# Shaping a minibinder around a tryptophan of type-4 uracil-DNA glycosylase

A tryptophan, flanked by aliphatic side chains and basic residues, was the landmark of this site on a bacterial type-4 uracil-DNA glycosylase, an enzyme that removes uracil from DNA. All structures and outcomes here were computed, and none was checked by experiment.

Target: MASEDLSAHLEFFGELGVAGVRLEPDWRDRPAAEPPPSAAPAPAPPPQDLPPPAETLEAIRADLGNCTRCKLHGLGRRQIVFGVGNPDARLMFVGEAPGADEDLQGEPFVGRAGQLLTKIIEAIGLRRQDVYIANVIKCRPPNNRNPESDEVEQCERFLFRQIDTIRPTVIVALGKFAAQSLLRTTDPITRLRGREFRYRDAILMPTYHPAYLLRTPSAKREVWGDMKRVREILKGE

Starting binder: QSLAERLLALAEGAGLPDLAFDVRHLRAFFQSPFQERRADDDDDDDAADDDDDDEEESEEELEELRREMERELLERFARAQ

A model of the two together, with the target as the first chain:
């Protein structure tokens, strides 16, 4: 008599699973893909060297839709803030979540912190249109509160698909939420920033979030150094 | 006239393009333009009630930091000679 709502939670995930991952019987049936004798050897798996059809940012955005997967959709967001920039960018910036200006305009990093991010990009000789900018969370949390773990769990998968589609050479993680999500760590940003990690085939550079720099301008020294290292990596290509 | 302008000219004259690049962009990066702070109130930045003290200390603190960074670039120029 105790429980329920695990099934309601699974029905919410069922909306996600337009038979993609979980409802696609092919995935479950692959070990015995054809029903010849029950123990018949499965047909050979698809060629391992052949990549799946390339996903596009447009396809990810369409799948996200007017998303209702986490509770943020009902907590006052005006619109989804998906990401902006060059879909073939070599450099991708990943932030935390939309603020009020981003929620209103539908683009990431357009408020005061976003203007500082533009200066960060310019400090390495690039323009905003040369890079791609996205957040872990696509919906504005109420009162700009920090994202909650269940919200991140629901939303971060779209970030991972954006990265897989863009395939940047370098990812700059802006602040602890982006860094901790991509690195699967609980380490504070002060221990992570300035160190080169790997995320898939990209180099991941954690650094301070621009909103922190608005409150603590002396931290620009560290971000300057982190971004100069990013520039050196990009020049090596 | 400024140290940064003189250092830029020195780095360019000495054929040190990476140093010249860093000098050129350090000045803009550590500059405190009014664009980094909205002229109108920005509700989203809970810049808090301490804005006056933070803003004044931030500009002075940033200027001092910029001068420190410029001195580090000058030392780098000297070593490259």
């Amino acid at each position: 008599m105790a429980s329920e709502d695990l099934s309601a939670h699974l029905e919410f995930f069922g909306e996600l699973g337009v038979a993609g991952v979980r409802l696609e019987p092919d995935w479950r049936d692959r070990p015995a893909a054809e029903p010849p004798p029950s123990a018949a050897p499965a047909p050979a798996p698809p060629p391992q060297d052949l990549p799946p059809p390339a996903e596009t940012l447009e396809a990810i955005r369409a799948d996200l839709g007017n998303c209702t997967r986490c509770k943020l959709h009902g907590l006052g967001r005006r619109q989804i803030v998906f990401g902006v920039g060059n879909p073939d960018a070599r450099l991708m910036f990943v932030g935390e979540a939309p603020g009020a200006d981003e929620d209103l305009q539908g683009e990431p990093f357009v408020g005061r912190a976003g203007q500082l991010l533009t200066k960060i990009i310019e400090a390495i000789g690039l323009r905003r249109q040369d890079v791609y900018i996205a957040n872990v969370i696509k919906c504005r949390p109420p009162n700009n509160r920090n994202p909650e773990s269940d919200e991140v769990e629901q939303c971060e998968r779209f970030l991972f698909r954006q990265i897989d589609t863009i395939r940047p050479t370098v990812i700059v993680a802006l602040g602890k939420f982006a860094a901790q999500s991509l690195l699967r760590t609980t380490d504070p940003i002060t221990r992570l920033r300035g160190r080169e990690f790997r995320y898939r085939d990209a180099i991941l550079m954690p650094t301070y979030h621009p909103a922190y720099l608005l409150r603590t301008p002396s931290a620009k020294r560290e971000v300057w150094g982190d971004m100069k290292r990013v520039r050196e990596i990009l020049k090596g290509e | 006239q400024s140290l940064a302008e003189r250092l830029l000219a020195l780095a360019e004259g000495a054929g040190l393009p990476d140093l010249a690049f860093d000098v050129r962009h350090l000045r803009a990066f550590f500059q405190s333009p009014f664009q980094e702070r909205r002229a109108d109130d920005d509700d989203d930045d809970d810049a808090a009630d301490d804005d006056d003290d933070d803003e004044e200390e931030s500009e002075e603190e940033l200027e001092e930091l910029r001068r420190e960074m410029e001195r580090e670039l000058l030392e780098r120029f000297a070593r490259a000679q």

The tryptophan was the target's Trp224. The 81-residue binder laid Asp22, Leu26, Phe29 and Phe30 of helix 2 against it, while a long acidic loop led to helix 3, which faced the target's Arg221. Each mutant was compared with the parent, the best design at that point. Residues numbered above 81 always belong to the target.

## 1. H25M and D52G

With H25M and D52G, predicted binding was higher. The binder's His25, in helix 2, had touched Ala123 and hydrogen-bonded to the backbone of Glu122. In a shifted pose, Met25 packed against Ile120, Ala123, Trp224 and Met227, and neighbouring Phe21 gained Met227 and Lys228. Loop position 52 went from no stable contact to grazing Tyr212. A flexible, nonpolar side chain on a hydrophobic patch seemed the likelier cause, although neither substitution was tried alone. This mutant became the parent.

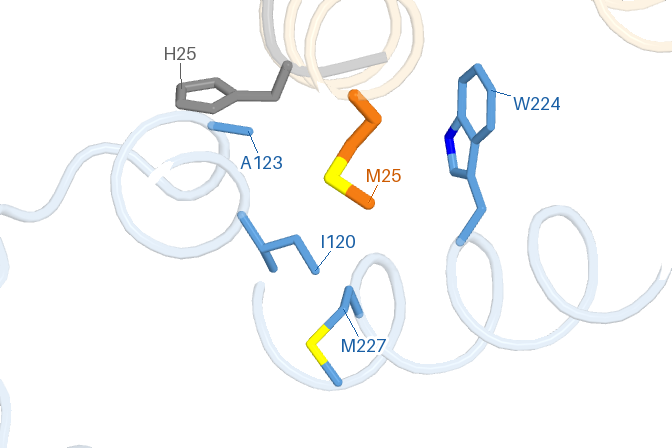
H25M beside the target's Ile120, Ala123, Trp224 and Met227, with the old side chain gray, the new one orange and target residues blue. Dashes in these pictures mark polar contacts in a single prediction; the text follows the consensus of the predictions, so the two can differ.

## 2. D44L and E72A

Next came D44L and E72A, which left predicted binding about the same. Leu44 packed on the target's Arg215, where the loop aspartate had made no lasting contact. In helix 3, Ala72 gave up the glutamate's salt bridge to Arg221, and Met69 left that arginine as the pose moved. Gain and loss may have cancelled, or both may have been minor. The parent was kept.

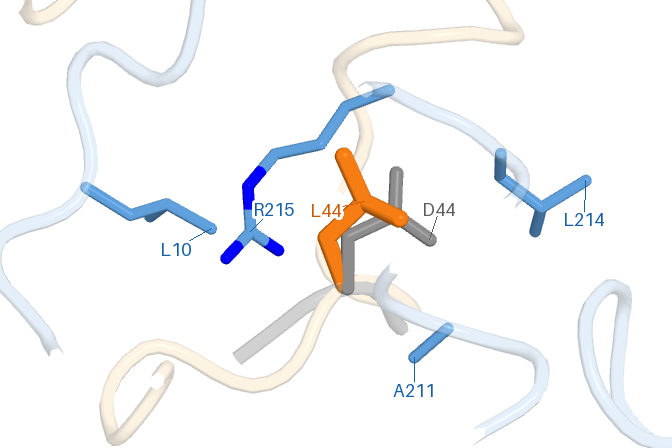
D44L with the target's Leu10, Ala211, Leu214 and Arg215.

## 3. D22T and L65P

The D22T, L65P mutant looked like a far worse binder in the model and was dropped. Asp22 had hydrogen-bonded to the target's Trp224 and paired with Lys228, whereas Thr22 kept only the packing on Trp224. Leu65 had rested on Pro217, and Pro65 held no steady contact. Proline lacks a backbone NH and could have distorted helix 3, so either substitution might have done the damage.

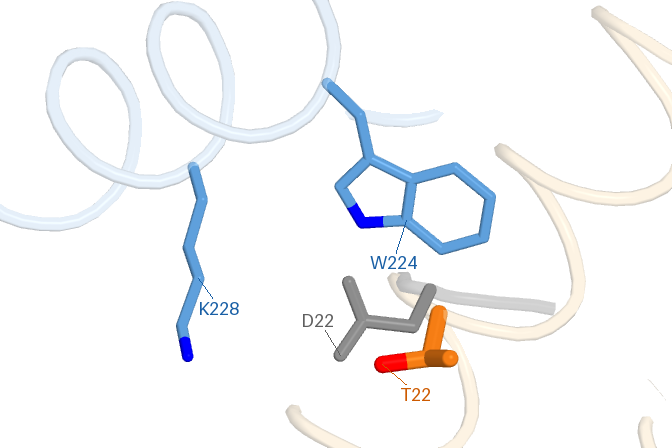
D22T with the target's Trp224 and Lys228.

## 4. F21L, E57Q and L65Y

For F21L, E57Q and L65Y, predicted binding was much lower, and the parent stayed. No reliable pose emerged, leaving only the old contacts to reason from. Phe21 had covered the target's Ala123, Ile124, Met227, Lys228 and Arg231, a span leucine might not fill. Loop residue Glu57 had hydrogen-bonded to Ser218, and Leu65 had sat on Pro217, where tyrosine might be too bulky. The three effects could not be separated.

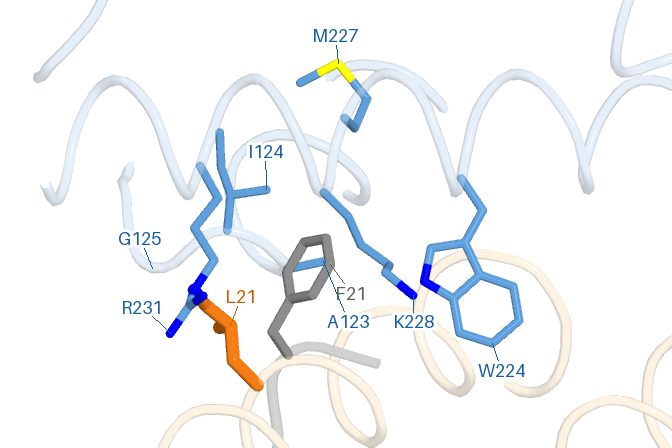
F21L with the target's Ala123, Ile124, Gly125, Trp224, Met227, Lys228 and Arg231.

## 5. D53E and E72K

The pair D53E and E72K made no real difference to predicted binding and was not kept. Position 53 lost a glancing contact with the target's Tyr212. Lys72 could not form the salt bridge to Arg221, though Leu65 reached that arginine in the shifted pose. With both alanine and lysine tolerated at 72, the bridge appeared dispensable.

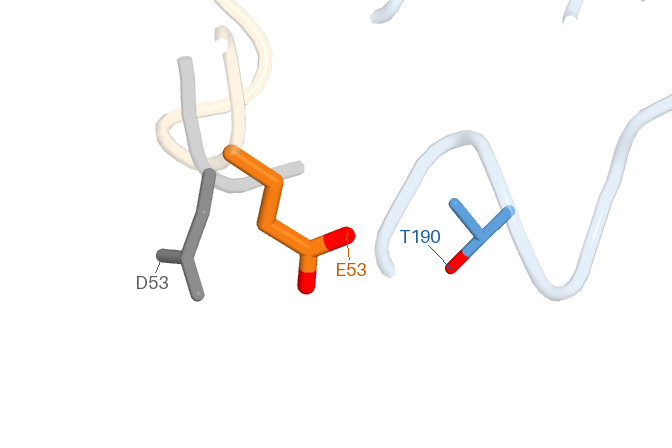
D53E near the target's Thr190.

## 6. A39D, D46R and D50Q

Carrying A39D, D46R and D50Q, this mutant was predicted to bind neither better nor worse than the parent, which stayed. Ala39 had packed on the target's Arg112, Asp46 had brushed His209, and Asp50 had skimmed the surface around Lys176 and Tyr212. None of the replacements made a stable contact, and Glu57 lost its hydrogen bonds to Ser218. These loop contacts apparently contributed little.

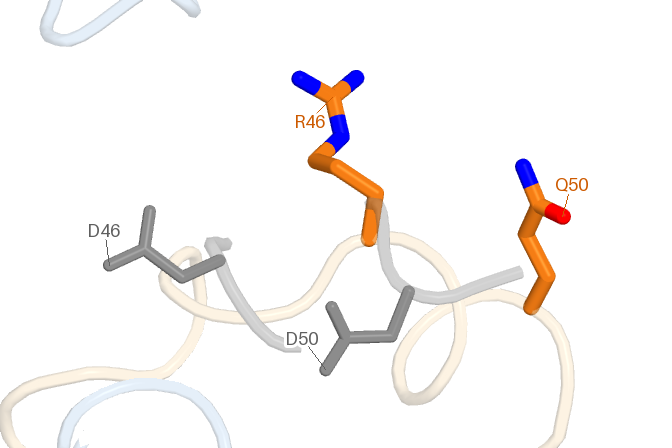
D46R and D50Q, with no target residue near enough to draw.

## 7. M25Y, E55T and E68D

With M25Y, E55T and E68D, predicted binding fell sharply, and the mutant was discarded. It had no trustworthy pose. A rigid tyrosine may not have fitted where Met25 lay among the target's Ile120, Ala123, Trp224 and Met227. Asp68, shorter than glutamate, may also have fallen short of its salt-bridge partner Arg221. Glu55 had only grazed Arg215, making it the weakest suspect.

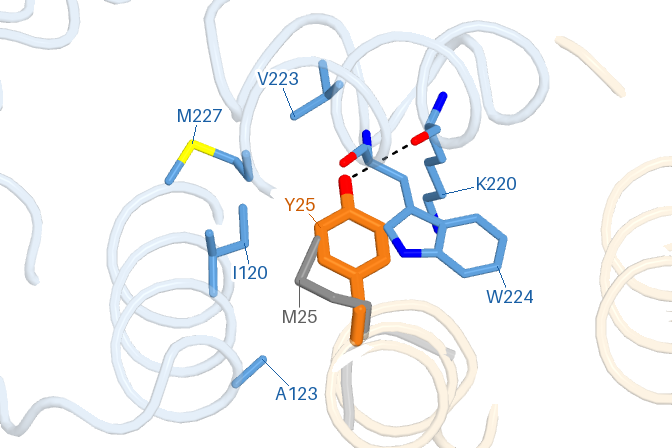
M25Y with the target's Ile120, Ala123, Lys220, Val223, Trp224 and Met227.

## 8. A47G and D54G

Two loop substitutions, A47G and D54G, had no clear effect on predicted binding. Position 47 traded a faint contact with the target's Ala211 for equally faint ones with Glu96 and Asn144. Gly54 lost the aspartate's salt bridge to Arg215, while Phe34 gained packing on Arg112. An ion pair on a probably mobile loop seemed to be worth little, and the parent was retained.

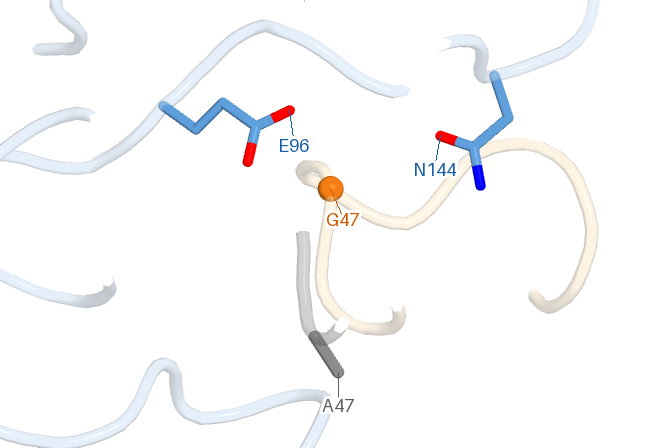
A47G with the target's Glu96 and Asn144.

## 9. L26M, A47L and E55D

The L26M, A47L, E55D mutant looked level with the parent in the model and did not replace it. Met26 packed on the target's Trp224 just as leucine had, a conservative exchange between nonpolar chains. Leu47 and Asp55 merely swapped one set of fleeting loop contacts for another.

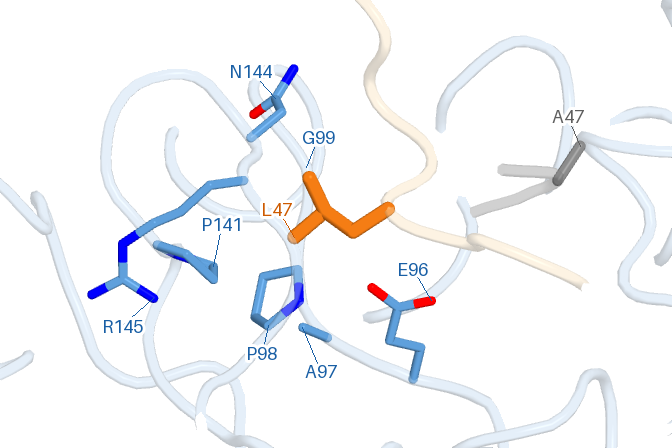
A47L with the target's Glu96, Ala97, Pro98, Gly99, Pro141, Asn144 and Arg145.

## 10. L26F, S32Y and A47G

For L26F, S32Y and A47G, predicted binding rose. Phe26 kept the contact with the target's Trp224, now ring against ring. Just beyond helix 2, Tyr32 packed on Lys119, where serine had made no steady contact; an aromatic face suits the aliphatic stem of a lysine. Gly47 only brushed Asn144. Elsewhere, Arg37 gained Arg112 and Leu65 gained Lys220, while Asp22 lost its salt bridge to Lys228.

Since A47G had already appeared in a neutral mutant, the aromatics were the more plausible contributors, though neither was isolated. All three substitutions passed into the new parent.

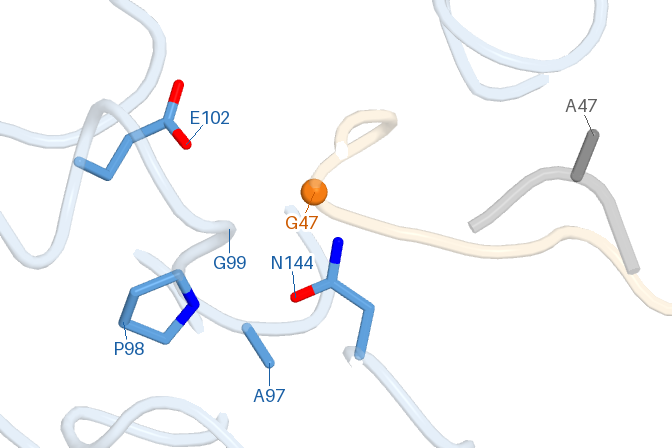
A47G with the target's Ala97, Pro98, Gly99, Glu102 and Asn144.

## 11. P17D and M69A

Introducing P17D and M69A did little to predicted binding, so the parent stood. Asp17 preserved proline's hydrogen bond to the target's Arg231, understandably, since it came from the binder's backbone. Ala69 still touched Trp224 but no longer reached Arg221. The loop picked up a salt bridge from Asp41 to Arg112, with no evident net benefit.

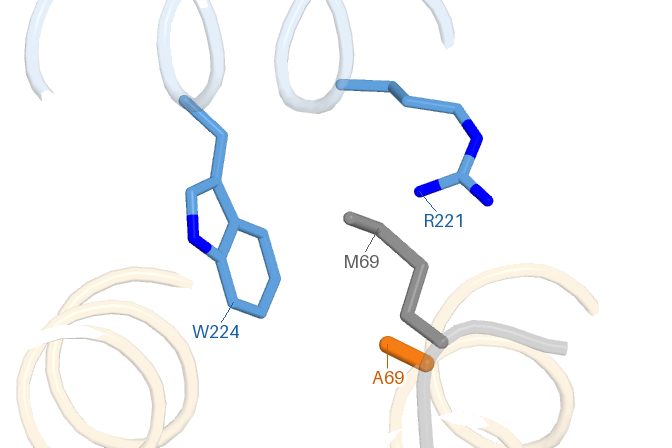
M69A with the target's Arg221 and Trp224.

## 12. R24F and F29E

The R24F, F29E mutant was modelled as a much poorer binder, with no dependable pose, and was set aside. Arg24 had packed only on the target's Ala123. Phe29 had nestled among Leu116, Ile120, Leu213, Lys220, Val223 and Trp224. Burying a carboxylate in that largely nonpolar pocket would be costly, which made F29E the likelier cause, though R24F could not be excluded.

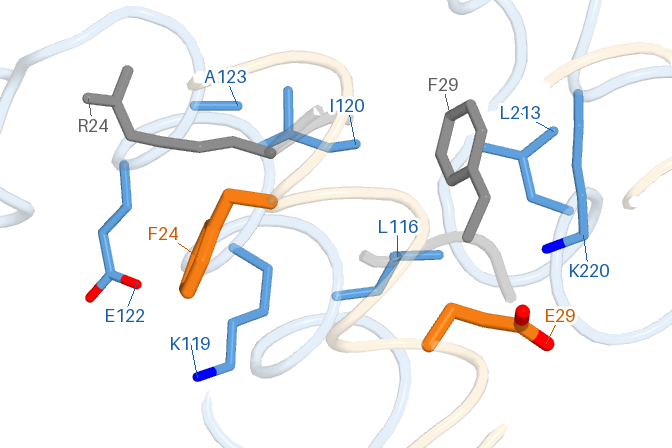
F29E and R24F, laid onto the parent's pose, with the target's Leu116, Lys119, Ile120, Glu122, Ala123, Leu213 and Lys220.

## 13. F21Y, D43I and D50Y

With F21Y, D43I and D50Y, predicted binding was lower, and the parent was kept. Tyr21 gained hydrogen bonds to the backbone of the target's Trp224 and Lys228. However, both it and Met25 lost Met227, and Tyr32 left Lys119. In the loop, Ile43 remained marginal and Tyr50 packed on Tyr212. Accommodating the hydroxyl at 21 may have cost more in packing than the new bonds repaid.

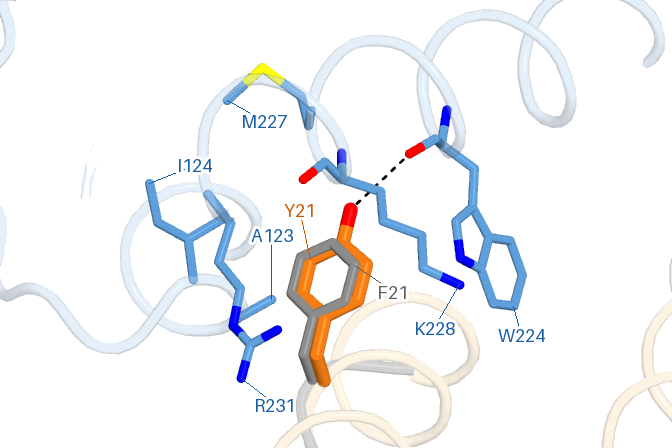
F21Y with the target's Ala123, Ile124, Trp224, Met227, Lys228 and Arg231.

## 14. F29L and M69A

Combining F29L with M69A left predicted binding essentially unchanged, and neither was adopted. Leu29 kept the target's Lys220 and Trp224, including the backbone hydrogen bond to Lys220, but lost the rest of the pocket. Ala69 kept Arg221, and Glu68 lost its bridge to it. As the pose shifted, Phe30 gained Arg221 and Trp224, and Asp22 regained Lys228, perhaps compensating. Set beside F29E, this suggested that nonpolar character at 29 mattered more than the ring.

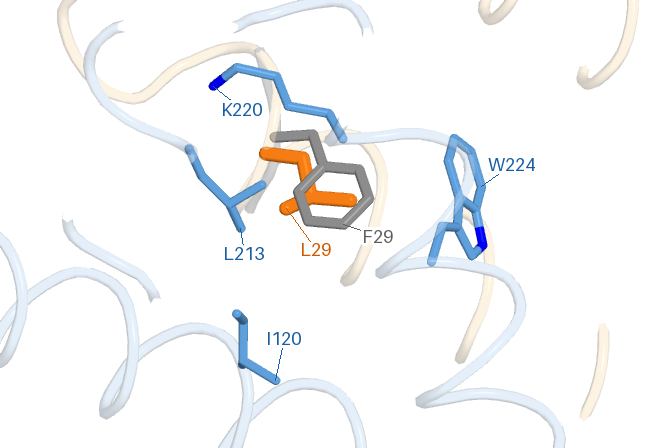
F29L with the target's Ile120, Leu213, Lys220 and Trp224.

## 15. M25H, F26Y and Y32S

The M25H, F26Y, Y32S mutant looked far weaker in the prediction and was rejected. It yielded no credible pose. Two substitutions restored starting residues, removing methionine from the target's hydrophobic patch and tyrosine from Lys119. The third added a hydroxyl to the ring against Trp224. The result fitted a preference for nonpolar packing at 25 and 26, without showing which change mattered most.

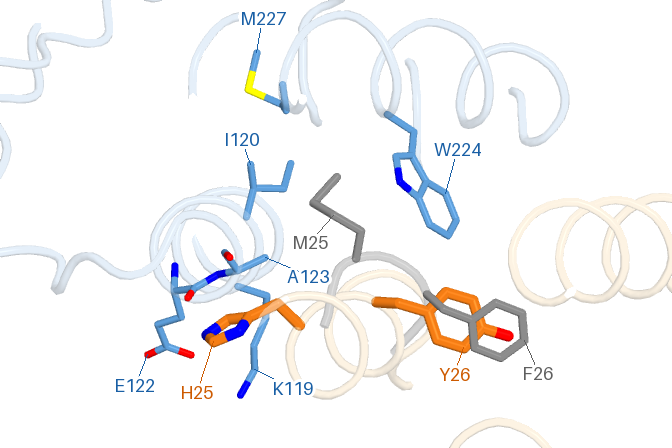
M25H and F26Y, laid onto the parent's pose, with the target's Lys119, Ile120, Glu122, Ala123, Trp224 and Met227.

## 16. D49A and M69A

For D49A and M69A, predicted binding held steady, and the parent remained. Loop position 49 exchanged slight contacts with the target's Glu96, Asn146 and Phe177 for one with Arg215. Ala69 kept Trp224 but lost Arg221, while Phe30 and Leu65 slipped off Lys220. M69A had now appeared in three neutral mutants, suggesting that the long side chain was unnecessary.

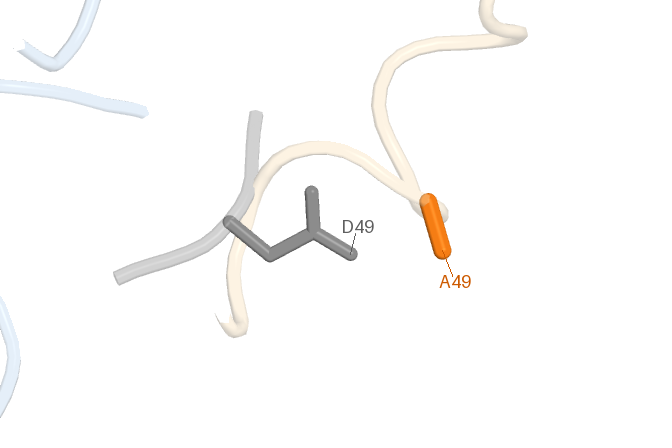
D49A, with no target residue near enough to draw.

## What the target wanted

The best design was mutant 10, carrying H25M, L26F, S32Y, A47G and D52G. It was predicted to bind far better than the starting design, with a confidently modelled interface.

Final binder: QSLAERLLALAEGAGLPDLAFDVRMFRAFFQYPFQERRADDDDDDDGADDDGDDEEESEEELEELRREMERELLERFARAQ

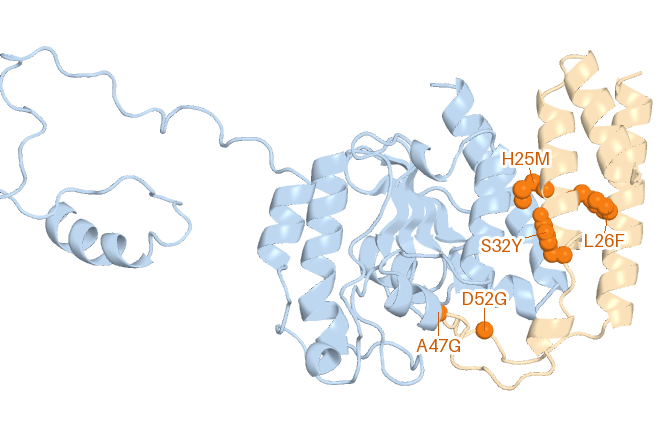
The final complex, with the target pale blue, the binder pale orange and side chains that differ from the start as orange spheres.

The predictions favored a nonpolar face on helix 2, laid over the target's Ile120, Ala123, Trp224 and Met227. That meant phenylalanine at binder position 21, flexible methionine at 25, a hydrophobe at 26 (phenylalanine in the best design), and phenylalanine or leucine at 29. Around this core, the favored design placed Tyr32 on Lys119, Asp22 in a hydrogen bond with Trp224, and Leu65 on Pro217. Asp18 paired with Arg231 and Lys235 but was never varied. Positions 69 and 72 and much of the acidic loop appeared permissive.

The predictions disfavored mutants with a charge at 29, tyrosine at 21, 25 or 26, leucine at 21, histidine at 25, threonine at 22, or proline or tyrosine at 65. Each came with other substitutions, so these remain inferences. On the whole, the models favored well-fitted hydrophobic packing around Trp224 over additional polar contacts.